Mutating a minibinder against an ANTAR domain-containing protein

The target was an ANTAR domain-containing protein from Gammaproteobacteria.

Target sequence: MSESDSLKVLVVDENRGRSAILKQAIEDAGHQVVTTLNSGSVLSSKVMELSPDVIIIDLESPDRDTLEQMHLISRDNPKPVVMFSDDNKPESIKEAIESGVSAYVIDGLNDKRISSLMDVAIARFREYQALKDELTKAKNTLEERKLIDRAKGIIMKHKQCDEQQAYQLLRQSAMQNNQRMVEVARNLIASVDLLG

Starting binder: MIKILLDANGALVIKVPPELDGLDDDEFYELLSEAAEEASEAAREAAEAEPDKEKYHAVGPDGVEDLSYLTPEEYEEYYRRFFS

This is the structural model for those sequences.
């Protein structure tokens, strides 16, 4: 019935009494708990091994080992992470977010609401990842355009040609060197800076 | 009311007050999803206006509030009060 929407959930729970309740709530919602860890210290290796769709972490307070492992996951293979924590200090929450937490839920585990919190966190994670990717692409495109424009300006001045002629010279050089135009532009700019 | 703080990195900081324990799962999901969408929409709009500036938003009973102009000290004080 819900198997087409079934998610693989990895659970980290340092409080054994709550992990059984948490596992039951996740399974009742139609999802699969692929493993339950007592500590975040092996989290990144387990994520690589088991490839969960979402990570649920239930801690009294985020610890250094867990945050370091989350940073590795965020860098190498980002996953939605929902953290339930009793630690409400702003600096602790900031560290968790910087390590890749998608949703930080204050006042600890709420087993009644776990499915809803998980679903919203996943949706927001996917949306923000897409927006970040679009922003990165736009920034890279803008930076490349600026470099090419600078290179064209240099060629126009040096060869006393118009912009279209400078562009064609730059494009021809890129083809001759089997390089992207931005790479040729970057090299030209660096060469001019050396002549300085 | 659900209290949500949207961090500049797109993360949610969520407090679920006990008065919401009476909602069924569909009502709770709708409330949480609407709050998260309001924060996300406000952040997207602010990012279009000032793309290089970090954006912080809070969603509470009175709607969405833009916190991006606060100093780090002012943000920590707002945070403590908002979630207290």
């Amino acid at each position: 019935m819900s198997e087409s929407d079934s998610l693989k959930v990895l659970v980290v729970d340092e409080n054994r009494g709550r992990s059984a309740i948490l596992k039951q709530a996740i399974e009742d919602a139609g999802h699969q708990v692929v493993t339950t860890l007592n500590s975040g210290s092996v989290l990144s290796s387990k994520v690589m091994e088991l490839s969960p769709d979402v990570i649920i972490i239930d801690l009294e307070s985020p610890d250094r080992d867990t945050l370091e492992q989350m940073h590795l996951i965020s860098r190498d293979n980002p996953k939605p992470v929902v953290m339930f924590s009793d630690d409400n200090k702003p600096e602790s929450i900031k560290e968790a977010i910087e390590s890749g937490v998608s949703a930080y839920v204050i006042d600890g585990l709420n087993d009644k609401r776990i499915s809803s919190l998980m679903d919203v966190a996943i949706a927001r994670f996917r949306e923000y990842q897409a927006l970040k990717d679009e922003l990165t692409k736009a920034k890279n495109t803008l930076e490349e355009r600026k470099l090419i424009d600078r290179a064209k300006g240099i060629i126009m001045k040096h060869k006393q040609c118009d912009e279209q002629q400078a562009y064609q010279l730059l494009r021809q050089s890129a083809m001759q060197n089997n390089q992207r135009m931005v790479e040729v532009a970057r090299n030209l700019i660096a060469s001019v800076d050396l002549l300085g | 009311m659900i209290k949500i703080l949207l961090d500049a990195n797109g993360a949610l900081v969520i407090k679920v007050p006990p008065e919401l324990d009476g909602l069924d799962d569909d009502e709770f999901y709708e409330l949480l999803s609407e709050a998260a969408e309001e924060a996300s929409e406000a952040a997207r709009e602010a990012a279009e206006a000032e793309p290089d500036k970090e954006k912080y938003h809070a969603v509470g009973p009175d709607g969405v509030e833009d916190l991006s102009y606060l100093t780090p000290e002012e943000y920590e004080e707002y945070y403590r009060r908002f979630f207290s």

Every structure and binding outcome described here was predicted by computation, not measured.

Each trial mutated the best binder so far, called the template. Trial 1 made Asp25Ser and Ala39Thr in the second helix. Asp25 formed a salt bridge with the target's Arg113, while Ala39 had no lasting contact. For this pair, the model expected binding to hold, and the template was unchanged. Ser25 hydrogen-bonded to the backbone of target Lys112, and binder Asp21 now paired with Arg113, which may have compensated for the lost bridge.

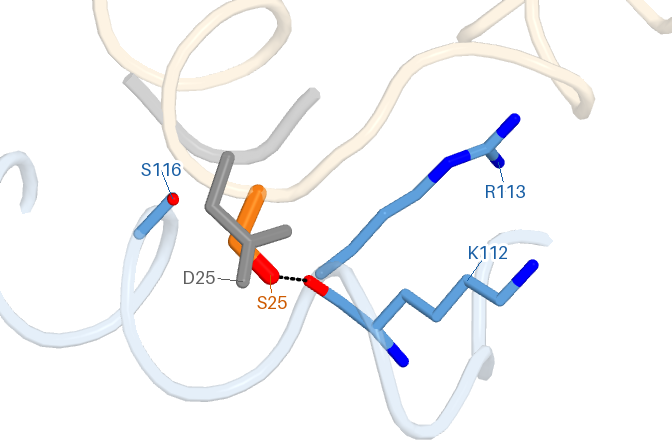
Asp25Ser is shown with the old side chain gray, the new one orange, and target Lys112, Arg113 and Ser116 blue. In every panel, a dashed line is a polar contact in that particular model; the description keeps to bonds found in a majority of the models.

Trial 2 combined Asp25Ile, at that same salt bridge, with Tyr29Phe, where the second helix rested on target Ser116 and Val120. This binder was predicted to bind much more loosely and was dropped. Ile25 lay against target Lys112, and Phe29 kept the tyrosine's partners while adding Asp119. Losing polar groups beside charged target residues may have been costly, but the two mutations could not be separated.

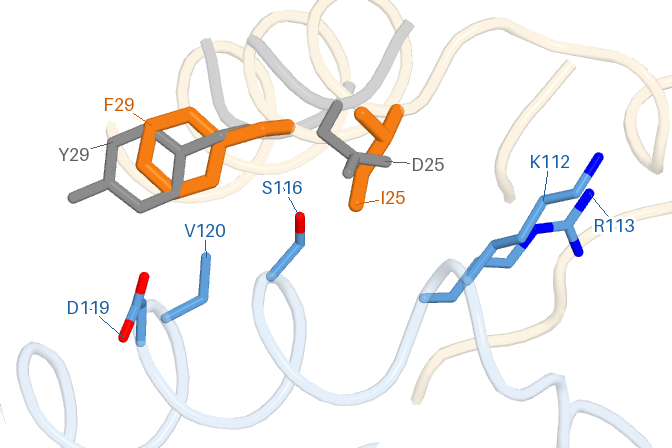
Tyr29Phe and Asp25Ile are shown with target Lys112, Arg113, Ser116, Asp119 and Val120.

Trial 3 made Phe28Tyr and Ser40Arg, also in the second helix. Phe28 nestled against target Arg113, Ser116 and Leu117, and Ser40 hydrogen-bonded to target Glu127. Predicted binding deteriorated sharply versus the template, which stayed. The binder could not be placed reliably, so its contacts were unknown. A buried hydroxyl at 28, or a long positive side chain near target Arg124, might have been responsible.

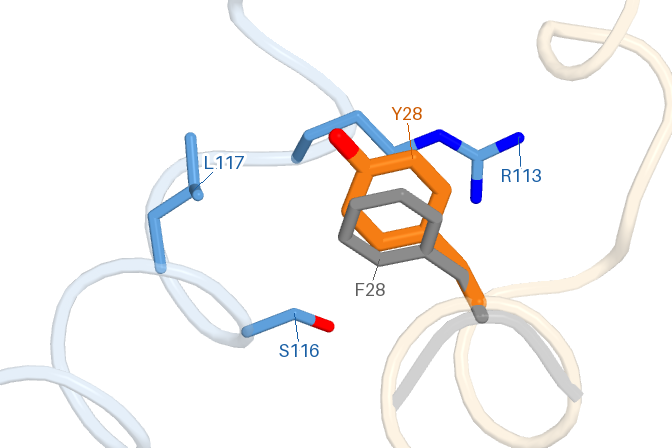
Phe28Tyr is shown with target Arg113, Ser116 and Leu117.

Trial 4 brought together Leu23Asp, Leu32Glu and Tyr79His. The backbone of loop residue Leu23 hydrogen-bonded to target Arg113. Leu32, in the second helix, touched target Leu117 and Val120, and Tyr79, in the third, covered target Pro90 and Ile93. What these mutations did was greatly reduce predicted binding, and they were discarded. No trustworthy arrangement emerged. One plausible cause was the glutamate, since burying a charge against hydrocarbon sacrifices its contact with water.

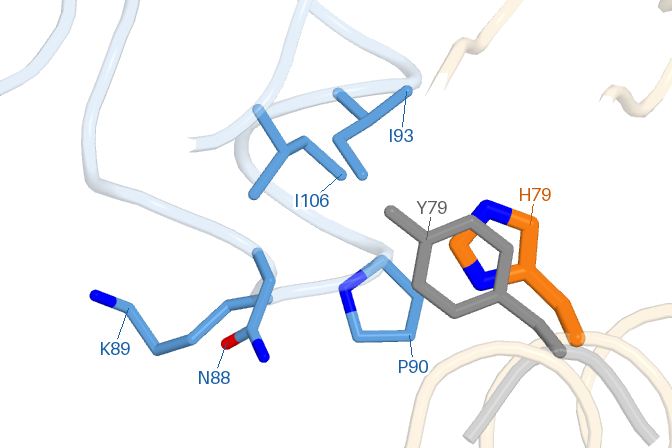
Tyr79His is shown with nearby target residues including Pro90, Ile93 and Ile106.

Trial 5 made Gly10Ile and Leu12Glu in the second strand, and Gly22Gln in the first helix. The glycines grazed target Tyr128 and Arg113, respectively. Leu12 made backbone hydrogen bonds with target Ser102 and Tyr104, and its side chain met Ala103 and Arg124. Compared with the template, the trio produced far looser predicted binding and was set aside. The binder's position was again uncertain. Added bulk or a buried charge could have disrupted the pairing between binder and target strands.

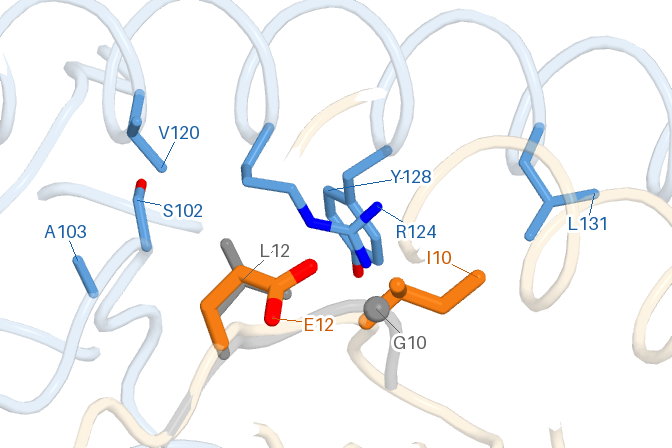
Leu12Glu and Gly10Ile are shown with target residues including Ser102, Ala103, Arg124 and Tyr128.

Trial 6 made Pro72Glu in the third helix, where the proline had no regular target partner. For this mutation, the model expected binding to stay about level, so the template remained. Glu72 formed a salt bridge with target Lys94, while binder Phe28 lost touch with target Leu117. Exposed salt bridges often add little, because water already satisfies both charges.

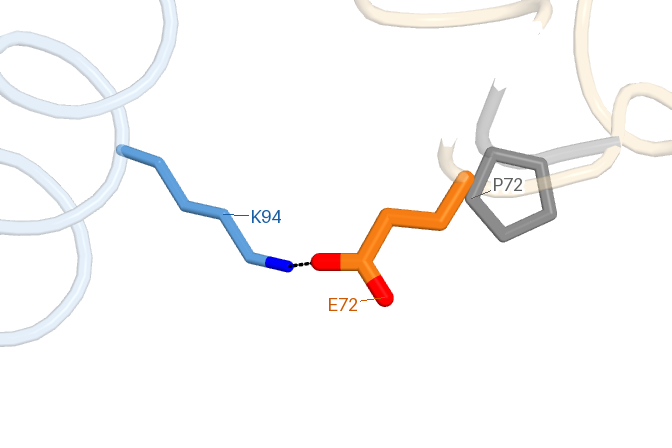
Pro72Glu is shown with target Lys94.

Trial 7 combined Leu20Ala, Ser40Ala and Tyr79Leu. Leu20, in the first helix, hydrogen-bonded through its backbone to target Arg113. Ser40 bonded to target Glu127, and Tyr79 lay on target Pro90 and Ile93. This binder was predicted to bind more tightly and became the template. Ala20 kept the backbone bond, Ala40 only brushed target Arg124, and Leu79 retained Pro90. Binder Asn9 and Val13 gained contact with target Ile97, and binder Ile14 with target Val105, although other strand contacts were lost. The strand may have settled more favorably, but no single mutation could be credited.

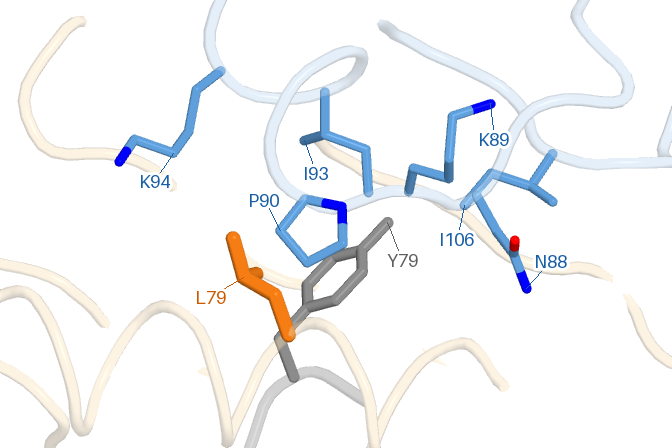
Tyr79Leu is shown with nearby target residues including Pro90, Ile93 and Lys94.

Trial 8 made two loop mutations, Asn9Ile and Asp24Gln. Asn9 touched target Ile97 and hydrogen-bonded through its backbone to target Tyr128, while Asp24 skimmed target Arg113. Predicted binding deteriorated versus the template, and neither mutation was kept. Both new residues preserved those contacts, but the backbones of binder Asp21 and Leu23 lost hydrogen bonds to target Lys112. A shift around that loop was possible, though the contacts gave no clear cause.

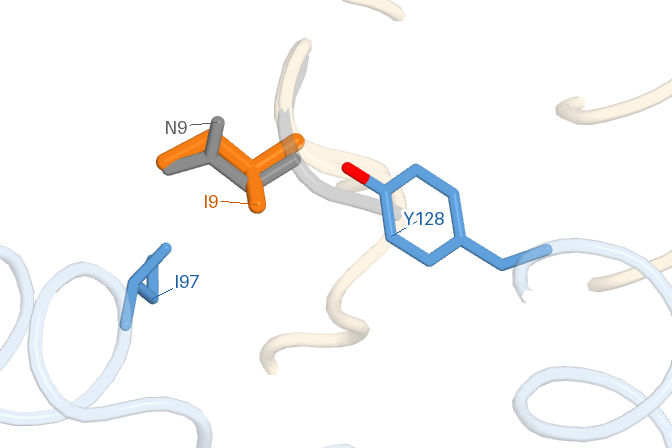
Asn9Ile is shown with target Ile97 and Tyr128.

Trial 9 made Asp24Ser alone, at the loop position that skimmed target Arg113. What it did was leave predicted binding essentially as it was, and the template kept its aspartate. Ser24 gained a backbone hydrogen bond to Arg113, while binder Asn9 slipped off target Ile97. A negative charge at 24 therefore seemed dispensable.

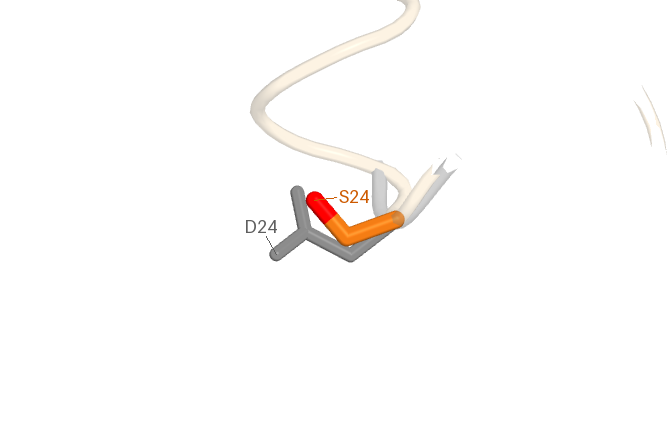
Asp24Ser is shown, with no target residue near enough to be drawn.

Trial 10 paired Ala49Leu, at a second-helix position with no lasting target contact, with Leu79Met, where leucine touched target Pro90. Compared with the template, the pair produced tighter predicted binding, and both were carried forward. Met79 reached target Ile93 as well as Pro90, while Leu49 stayed off the target. The longer, flexible methionine may have fitted this hydrophobic patch better, although Leu49 could have helped through the binder's own fold.

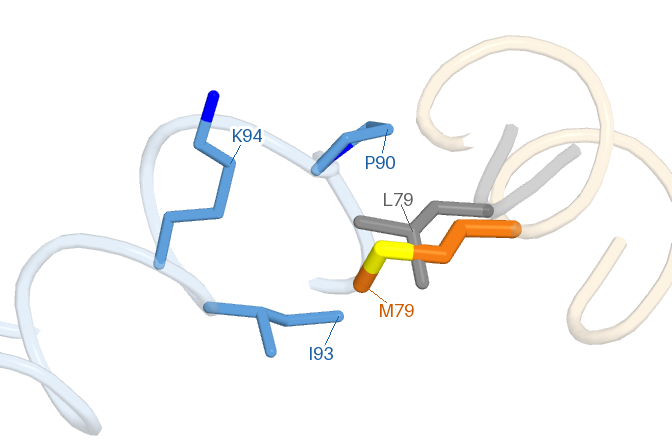
Leu79Met is shown with target Pro90, Ile93 and Lys94.

Trial 11 made Phe83Leu at the end of the third helix. Phe83 rested on target Ile106, and its backbone hydrogen-bonded to target Asn88. For this mutation, the model expected binding to fall, so phenylalanine stayed. Leu83 still touched Ile106 but lost the hydrogen bond, and contacts gained elsewhere did not compensate. The larger ring probably seated this end of the helix better.

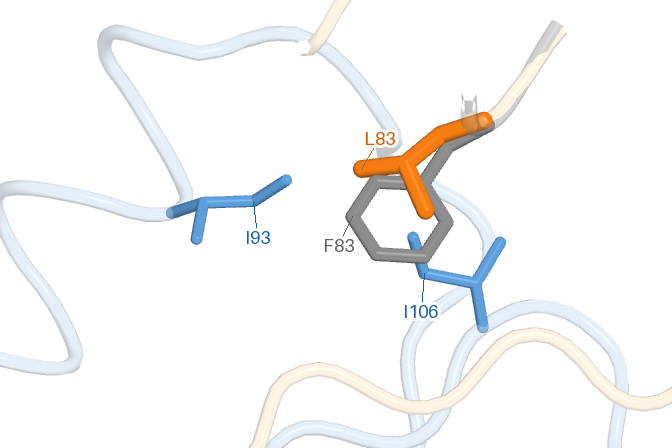
Phe83Leu is shown with target Ile93 and Ile106.

Trial 12 combined Asp7Tyr, Asp24Gln and Arg44Lys. Asp7, in the first strand, lay against target Ile97, and Asp24 skimmed target Arg113. Arg44, in the second helix, formed a salt bridge with target Glu127, close to the like-charged Arg124. This binder was predicted to bind far more loosely and was not retained. Tyr7 and Gln24 kept their predecessors' contacts, but Lys44 found no lasting partner. Lysine's shorter reach may have mattered, as may the bulk of Tyr7 or the glutamine shared with trial 8.

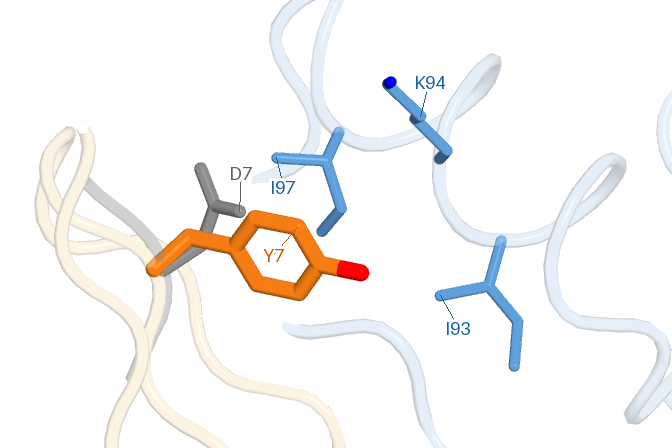
Asp7Tyr is shown with target Ile93, Lys94 and Ile97.

Trial 13 made Gly10Ala, Leu32Val and Ser84Gly. Gly10 lightly touched target Ser102, Arg124 and Tyr128, Leu32 sat on target Leu117 and Val120, and the terminal Ser84 grazed target Asn88. Predicted binding deteriorated greatly versus the template, which was retained. Ala10 pressed against Tyr128, Val32 no longer reached Leu117, and Gly84 still grazed Asn88. Crowding at 10 or a gap at 32 could explain the loss, and valine also suits helices less well than leucine.

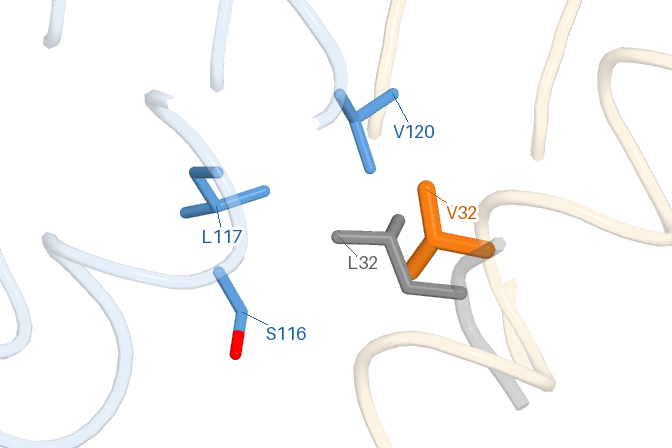
Leu32Val is shown with target Ser116, Leu117 and Val120.

Trial 14 made Lys15Ser in the second strand, where the lysine leaned on target Ile106. What it did was leave predicted binding about the same, and it was not adopted. Ser15 only brushed target Asp107, while binder Asp21 regained its backbone bond to target Lys112. The long side chain appeared to contribute little.

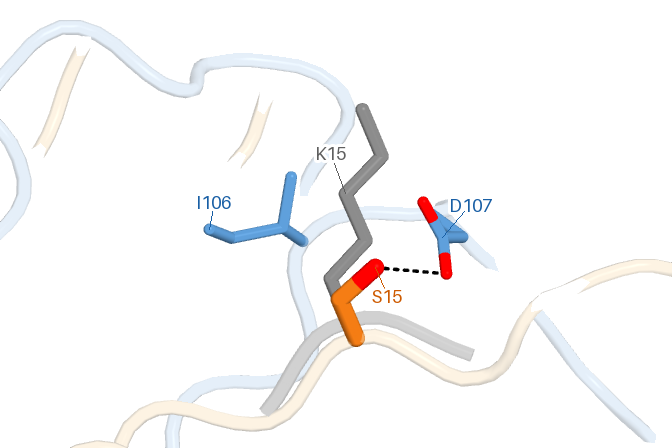
Lys15Ser is shown with target Ile106 and Asp107.

Trial 15 made Lys55His in a loop, where the lysine had no regular contact with the target. Compared with the template, it produced tighter predicted binding and was kept. His55 had no lasting target contact either, so the contacts did not explain the gain.

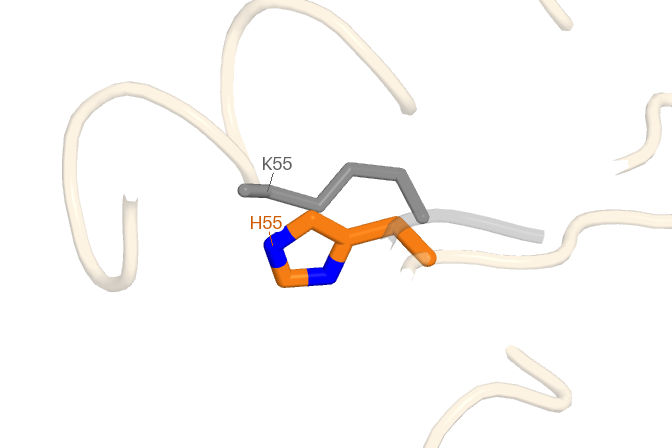
Lys55His is shown, with no target residue within drawing range.

The best design overall came from trial 15 and carried Leu20Ala, Ser40Ala, Ala49Leu, Lys55His and Tyr79Met relative to the start. Its interface was modelled confidently, and its predicted binding was far better than that of the starting binder.

Final binder: MIKILLDANGALVIKVPPEADGLDDDEFYELLSEAAEEAAEAAREAAELEPDKEHYHAVGPDGVEDLSYLTPEEYEEYMRRFFS

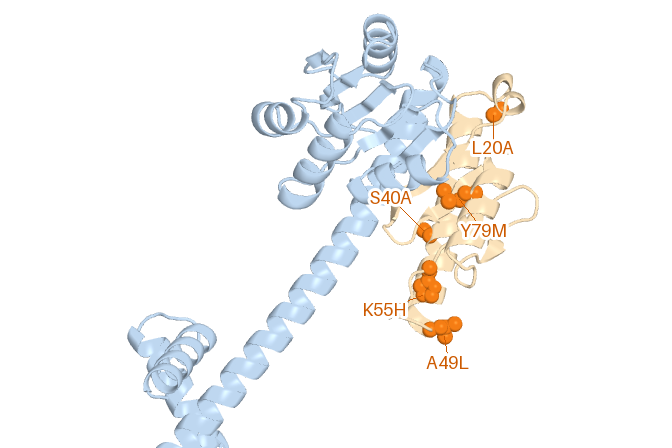
The final complex is shown with the target pale blue, the binder pale orange, and side chains that differ from the start as orange spheres.

Overall, the predictions favored a binder strand paired with the target's Ser102, Tyr104 and Ile106 through the backbones of Leu12 and Ile14, with hydrophobic side chains at binder positions 11 to 14. Beside it, binder Phe28, Tyr29 and Leu32 covered the target helix around Ser116, Leu117 and Val120. The third helix did best with methionine at 79, against target Pro90 and Ile93, and phenylalanine at 83, against target Ile106. At the edges, the best design used Asp25 and nearby backbone groups to engage target Arg113, and Glu37 and Arg44 to pair with target Arg124 and Glu127, respectively. Serine was tolerated at binder positions 15, 24 and 25, and an extra salt bridge to target Lys94 brought no clear gain.

The predictions argued most directly against replacing binder Phe83 with the smaller leucine. More tentatively, because these mutations came in groups, they disfavored charges at binder positions 12 and 32, anything larger than glycine at 10, a shorter side chain at 32 or 44, glutamine at 24, and a hydrophobic residue at 25.